Mutating a minibinder against a Mesocestoides corti cystatin domain-containing protein

The target is a cystatin domain-containing protein from Mesocestoides corti.

Target sequence: MSCKGVYMLLFVGLFLAFSEAQMGLLGGRRRMSRERLDSQEIQELVRAALKSSSPCSELVEIVDGTVQIVSGIKYQFSVRTAPKSSCGFADEGNPVSRLMIYLPAGRGSRPVYSTA

Starting binder sequence: PLSPEQEFFIRMLLDTLLEILEEEFGKKVKKKKGKKGGQYAENMTYEVKDGIIIVTYDHDGTPYIFYFPFYYYNQ

Backbone model:
């Protein structure tokens, strides 16, 4: 019996022993606090996602967001952006759009970004 | 030793867990900047062992222990 099998059994057992309330704590979609949204880590995460998915958009602010602990961490943000001057003339103000970021739990997994 | 990607993931996980626990227990907890050893916040420690992240959160003397699988991808 491998050590990985033992840890999986312990994880499942502890999950069951902690009841439905703990399942709601960790698996549910929760609104993020303003303090967390404004943190350096979240700001940098969102900027990296924008650099990848909307490279001509500069982050102005994260309007709101939710987080879920699943097989990794899934974020869903409303972000306000401004066009980068290096990409041409900007004349649209500061629109708000939706951004999804998924951080998988495994080694070799890469963040997944989606705009919707 | 943990890779930068693993350290980033753990930091994001622990920050999320702290926010959830502060909301559920109604108590702000100070994070430890530049964390050392396993101390992540005033009431939270963690350990990474055999692909599992083990987090201990103390609420008024009562320990709460969380286990998060942190599997390395096997090919």
């Amino acid at each position: 019996m491998s050590c990985k099998g033992v840890y999986m059994l312990l994880f499942v057992g502890l999950f069951l022993a902690f009841s439905e309330a703990q399942m709601g704590l960790l698996g549910g979609r929760r609104r993020m606090s303003r303090e967390r949204l404004d943190s350096q880590e979240i700001q940098e995460l969102v900027r990296a996602a924008l650099k990848s998915s909307s490279p001509c958009s500069e982050l102005v602010e994260i309007v709101d967001g939710t987080v879920q602990i699943v097989s990794g961490i899934k974020y869903q943000f409303s972000v306000r952006t401004a066009p980068k001057s290096s990409c041409g003339f900007a004349d649209e103000g500061n629109p708000v759009s939706r951004l999804m970021i998924y951080l998988p739990a495994g080694r070799g997994s890469r963040p997944v970004y989606s705009t919707a | 030793p943990l890779s930068p990607e693993q350290e980033f993931f753990i930091r994001m996980l622990l920050d999320t867990l702290l926010e959830i626990l502060e909301e559920e227990f109604g108590k702000k907890v100070k994070k430890k900047k530049g964390k050392k050893g396993g101390q992540y916040a005033e009431n939270m420690t963690y350990e990474v062992k055999d692909g599992i992240i083990i987090v201990t959160y103390d609420h008024d003397g009562t320990p709460y222990i969380f286990y998060f699988p942190f599997y390395y991808y096997n090919q």

Every structure and outcome here is a computer prediction, and none has been measured in a lab.

1. Swapped into the starting design, our first baseline, P69M is predicted to impair binding. It replaces a rigid proline in the binder's third strand with flexible methionine. Neither version settles reliably on the target, so contacts cannot tell us why, and we keep Pro69.

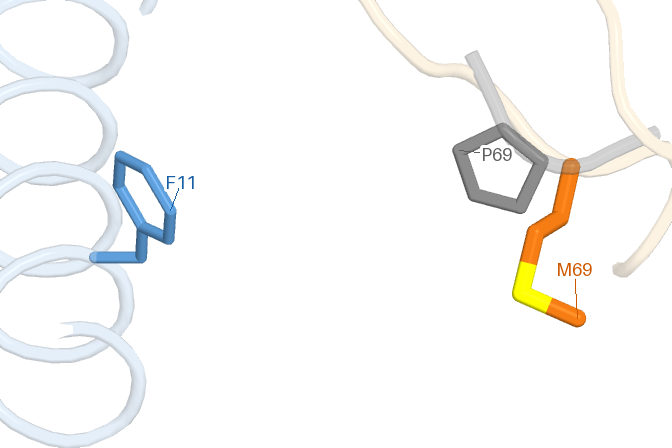
P69M near target Phe11, with the old side chain gray, the new one orange and target residues blue. Here and below, any dashes link polar atoms that lie close in one sampled model; the text goes by what most predictions agree on, which may be fewer bonds.

2. Judged against the baseline, M12V+L13I+D15Y confers weaker predicted binding. The binder's first helix gains two beta-branched residues, which helices tend to disfavor, and trades an acid for an aromatic ring. With the placement still uncertain, we cannot blame any one mutation.

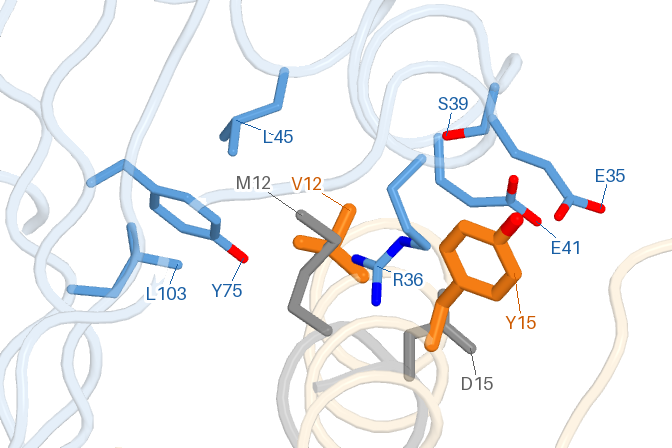
M12V and D15Y, with target residues including Arg36, Glu41, Leu45 and Tyr75.

3. With I52L+I65L applied, binding is presumably about the same. These conservative swaps sit in the second and third strands, and the model now offers a pose: Leu52 rests against target Phe15, while Leu65 finds no consistent partner. That brings no advantage, so the baseline stays.

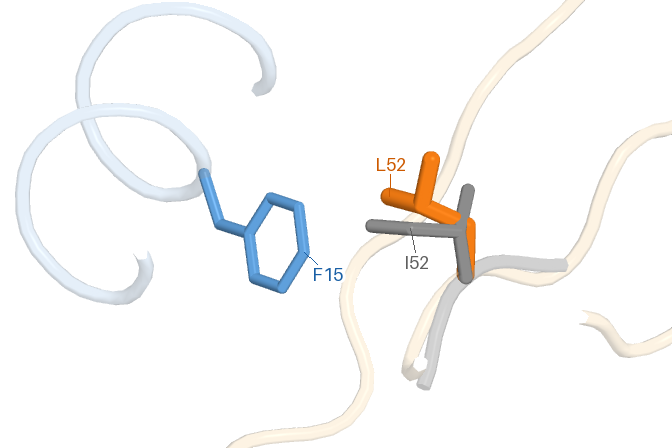
I52L beside target Phe15, with the old binder laid onto the new pose.

4. Next we compare M12W+D15E+I20Y with the baseline, and the computed outcome is negative for binding. The first helix takes on two large aromatics and a longer acid. Bulk could be the problem, but without a dependable pose that remains a guess.

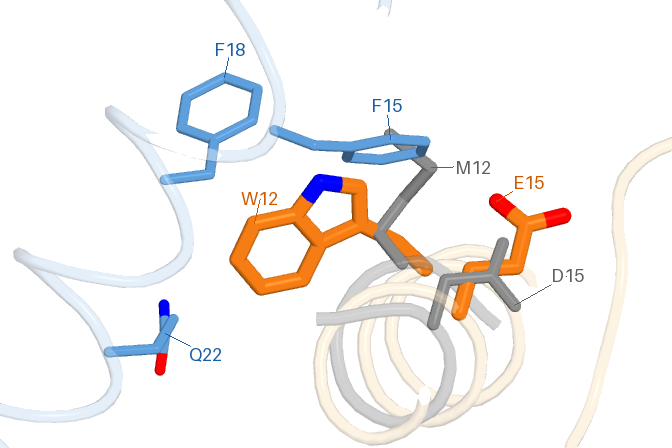
M12W and D15E near target Phe15, Phe18 and Gln22, with the old binder laid onto the new pose.

5. The model suggests that F9Y+L17V, both in the first helix, leaves affinity roughly where it was. Tyr9 lies against the target's Gly72, Ile73, Leu103 and Ala105, a largely nonpolar patch suited to a ring, while Val17 makes no lasting contact. We carry neither forward.

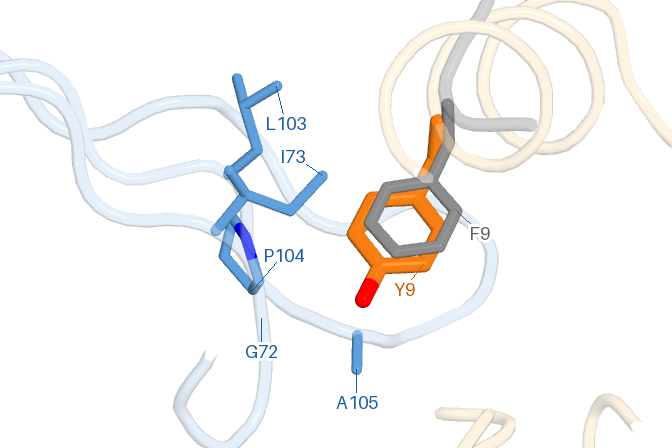
F9Y with target Gly72, Ile73, Leu103, Pro104 and Ala105.

6. Introduced into the baseline, L13H+D50E+Y72F is expected to impair binding. A helical leucine becomes the more polar histidine, and two loop residues change conservatively. Losing a hydrophobic side chain might matter, but this variant has no trustworthy pose to test that idea.

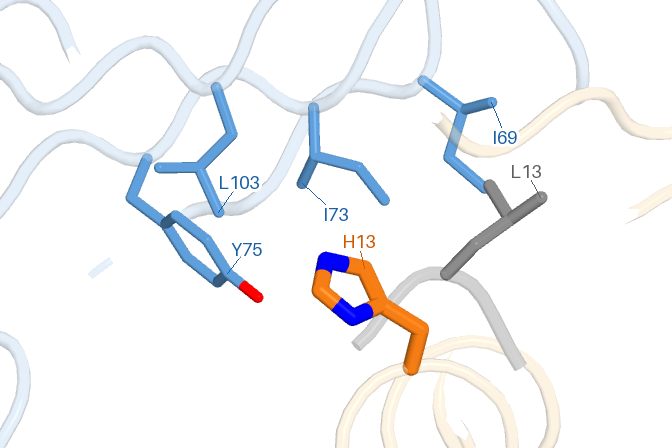
L13H with target Ile69, Ile73, Tyr75 and Leu103.

7. Against the baseline, Q6E confers improved predicted binding. Where the parent had no convincing placement, the binder now docks with Glu6, early in the first helix, against target Arg107. Glutamate is about the size of glutamine, so its negative charge beside that arginine is the likely benefit. This variant becomes the baseline.

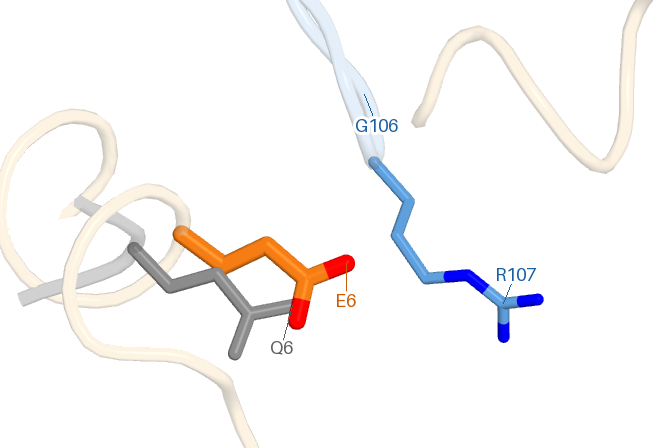
Q6E with target Gly106 and Arg107.

8. With Y71E applied, binding is presumably maintained. The binder's loop residue Tyr71 touches target Ala105, whereas glutamate there holds no regular contact. The ring seems to contribute little in this pose, but replacing it gains nothing, so we keep it.

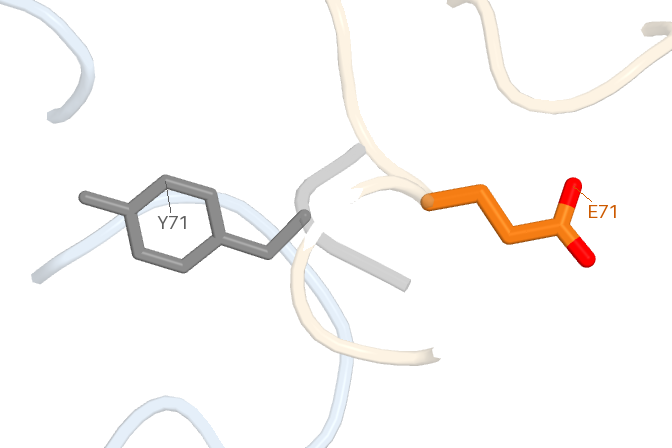
Y71E, with the old binder laid onto the new pose and no target residue close enough to draw.

9. For T16F versus the baseline, the computed outcome is strongly negative for binding. Thr16, in the middle of the first helix, nestles against target Val67 and Ile69. With phenylalanine, the model can no longer place the binder reliably. We infer a snug site with too little room for a ring, and retain threonine.

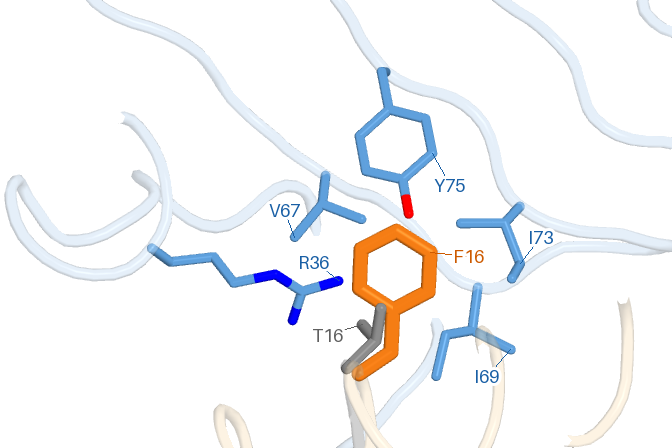
T16F laid onto the earlier design's pose, with target Arg36, Val67, Ile69, Ile73 and Tyr75.

10. The model suggests that E19R leaves affinity far lower than before. One helical turn along, binder Glu19 hydrogen-bonds to target Ser33, including its backbone, and both leans on and forms a salt bridge with target Arg36. Arginine would oppose that positive charge and cannot accept those hydrogen bonds, which plausibly explains why the pose becomes uncertain.

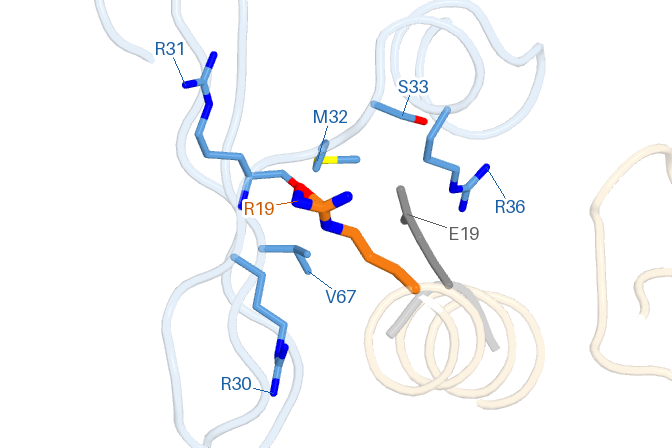
E19R with target residues including Arg30, Ser33 and Arg36.

11. Swapped into the baseline, E19A is predicted to impair binding, though less severely than arginine. Alanine brings no repulsion, but it cannot reproduce the bonds to target Ser33 and Arg36, and again no reliable pose emerges. The carboxylate itself appears valuable, so Glu19 stays.

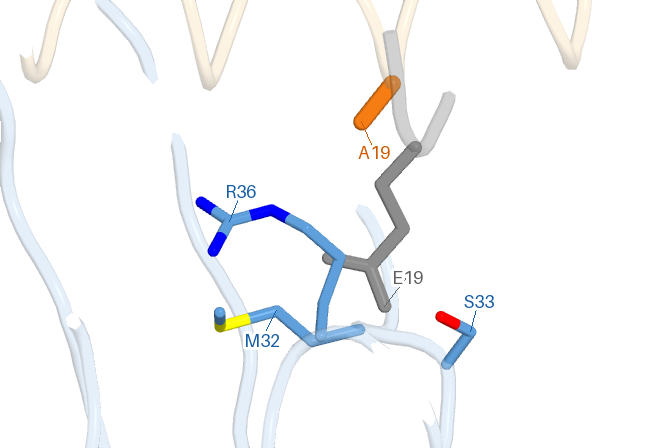
E19A with target Met32, Ser33 and Arg36.

12. Judged against the baseline, E6L+L21N+F66Y confers diminished binding in the model. It removes the acid beside target Arg107, makes a helix position away from the interface polar, and adds a hydroxyl to Phe66, which contacts target Leu26 from the third strand. The docking turns uncertain. Losing Glu6 fits what we saw earlier, but any of the three could contribute.

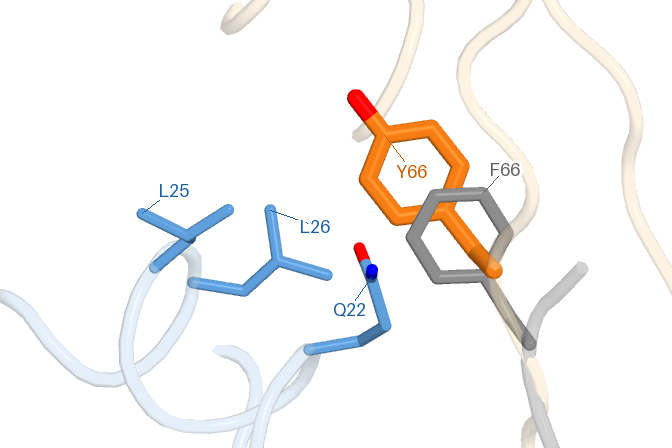
F66Y with target Gln22, Leu25 and Leu26.

13. With M12L+Y67Q applied, binding is presumably enhanced. Met12 lay against target Ile42 and Leu103; Leu12 instead meets Leu45 and makes a backbone hydrogen bond to Arg36. In the third strand, Gln67 gives up the backbone hydrogen bond from Tyr67 to target Gln22, while binder Phe8 gains contact with target Glu41. The helix may be seated better, though we cannot divide the credit. Both mutations join the baseline.

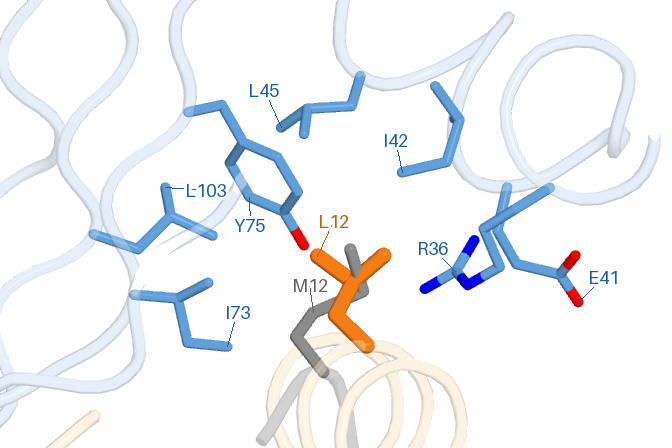
M12L with target residues including Arg36, Ile42, Leu45 and Leu103.

14. When we compare L12E+Y73R with the baseline, the computed outcome is negative for binding. Glu12 keeps the backbone bond and adds a salt bridge to target Arg36 and a hydrogen bond to target Tyr75, but loses the packing on Leu45. In the binder's loop, Tyr73 only grazed target Ser109, and Arg73 now puts a positive charge near target Arg107. Binder Glu19 also loses its bonds to Ser33, and Glu24 its salt bridge to target Arg30. The new polar contacts apparently fail to offset these costs.

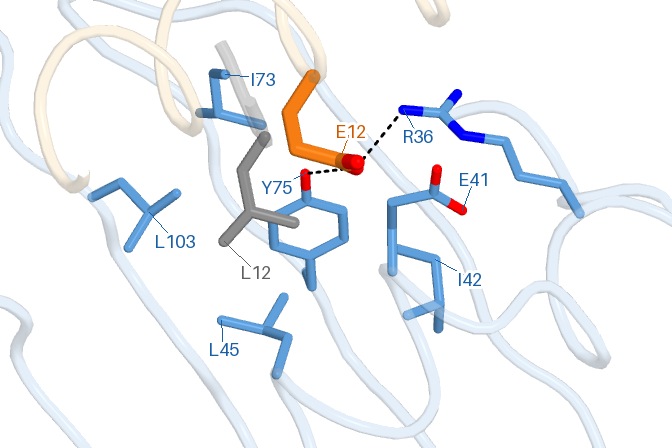
L12E with target residues including Arg36, Leu45 and Tyr75.

15. The model suggests that F9W+E19K leaves affinity much lower than before. Phe9 was resting on target Ile73 and Leu103, and Glu19 was bonded to target Ser33; now no pose is dependable. Lysine repeats the charge reversal that fared so poorly with arginine, so we cannot say whether tryptophan also hurts.

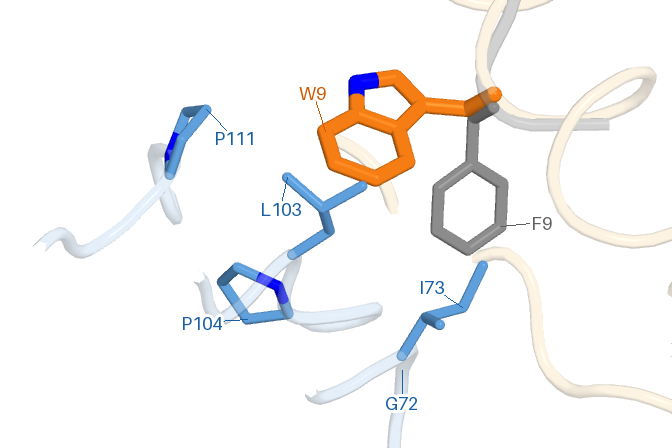
F9W laid onto the earlier design's pose, with target residues including Gly72, Ile73 and Leu103.

16. Swapped into the baseline on its own, F9Y is predicted to boost binding. Tyr9 preserves the contacts with target Ile73 and Leu103 and reaches Ala105 as well. Binder Glu6 regains Arg107, Pro69 meets Ala105, and Tyr71 forms a backbone-to-backbone hydrogen bond with Arg107. The slightly longer side chain may help settle this target loop against the binder. Its earlier neutral showing came with L17V and a different baseline; this time we keep it.

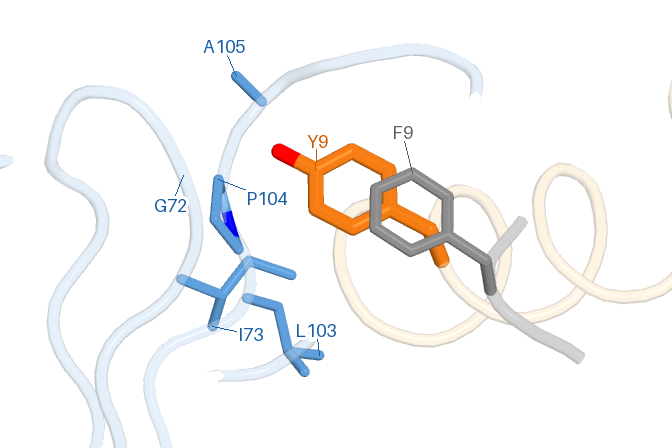
F9Y with target Gly72, Ile73, Leu103, Pro104 and Ala105.

17. Judged against the baseline, E24K+I52K+Y73L confers improved predicted binding. Lys24, late in the first helix, still touches target Leu25 but forfeits the salt bridge to Arg30. Position 52 has no persistent target contact before or after. Tyr73 touched target Pro104, Gly106 and Ser109, whereas Leu73 keeps only Gly106, and binder Glu19 loses its bond to the Ser33 backbone. These losses do not explain the gain, and we adopt all three mutations without crediting any one.

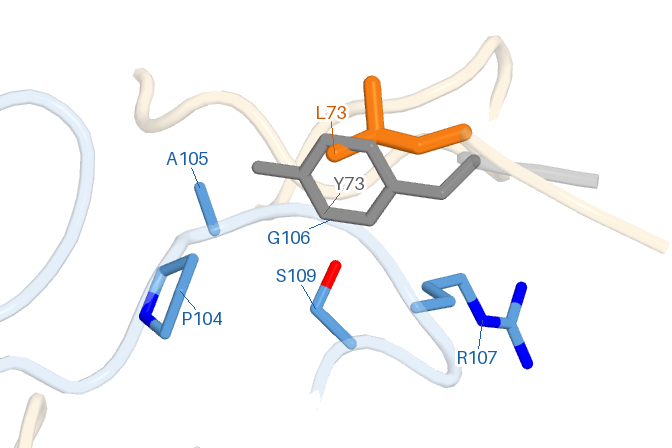
Y73L with target Pro104, Ala105, Gly106, Arg107 and Ser109.

That variant is the best overall. It carries Q6E+F9Y+M12L+E24K+I52K+Y67Q+Y73L and is predicted to bind far better than the start, with a confidently modelled interface.

Final binder sequence: PLSPEEEFYIRLLLDTLLEILEEKFGKKVKKKKGKKGGQYAENMTYEVKDGKIIVTYDHDGTPYIFQFPFYYLNQ

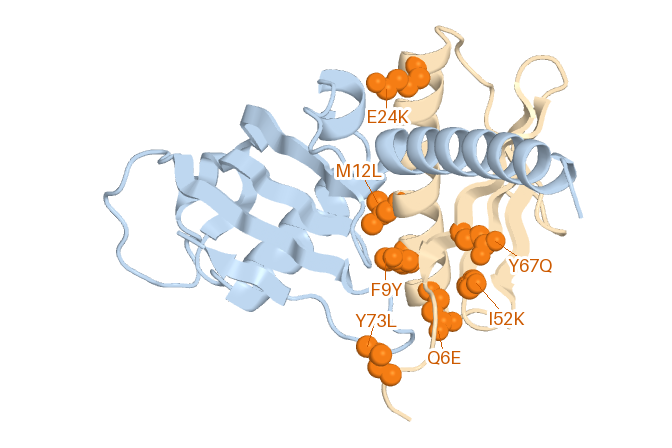
The final complex, with the target pale blue, the binder pale orange and side chains that differ from the start as orange spheres.

So what does this target want? The predictions favor a helix with a hydrophobic face and acids placed opposite the target's arginines. Binder Glu6 forms a salt bridge with Arg107, and Glu19 engages Ser33 and Arg36; single mutations support an acid at both positions. Glu23 also pairs with target Arg30, and Lys28 with target Glu35, though neither was varied.

Along that face, the model prefers tyrosine at position 9, against target Gly72, Ile73 and Leu103, and compact threonine at 16, against Val67 and Ile69 and hydrogen-bonded to Arg36. Leucine at 12 looks suitable, although it was never tested alone. Binder Phe8 and Leu12 cover target Leu45, Leu13 meets Ile69 and Ile73, and Ile20 meets Leu25. Beyond the helix, Phe66 and Phe68 supply rings against target Leu26, while binder residues 69 to 73 line the target loop from Ala105 to Arg107.

The predictions argue most clearly against a bulky ring at binder position 16 and against removing or reversing the charge at 19. More tentatively, they disfavor methionine at 69, and an acid at 12 combined with a positive charge at 73, close to target Arg107.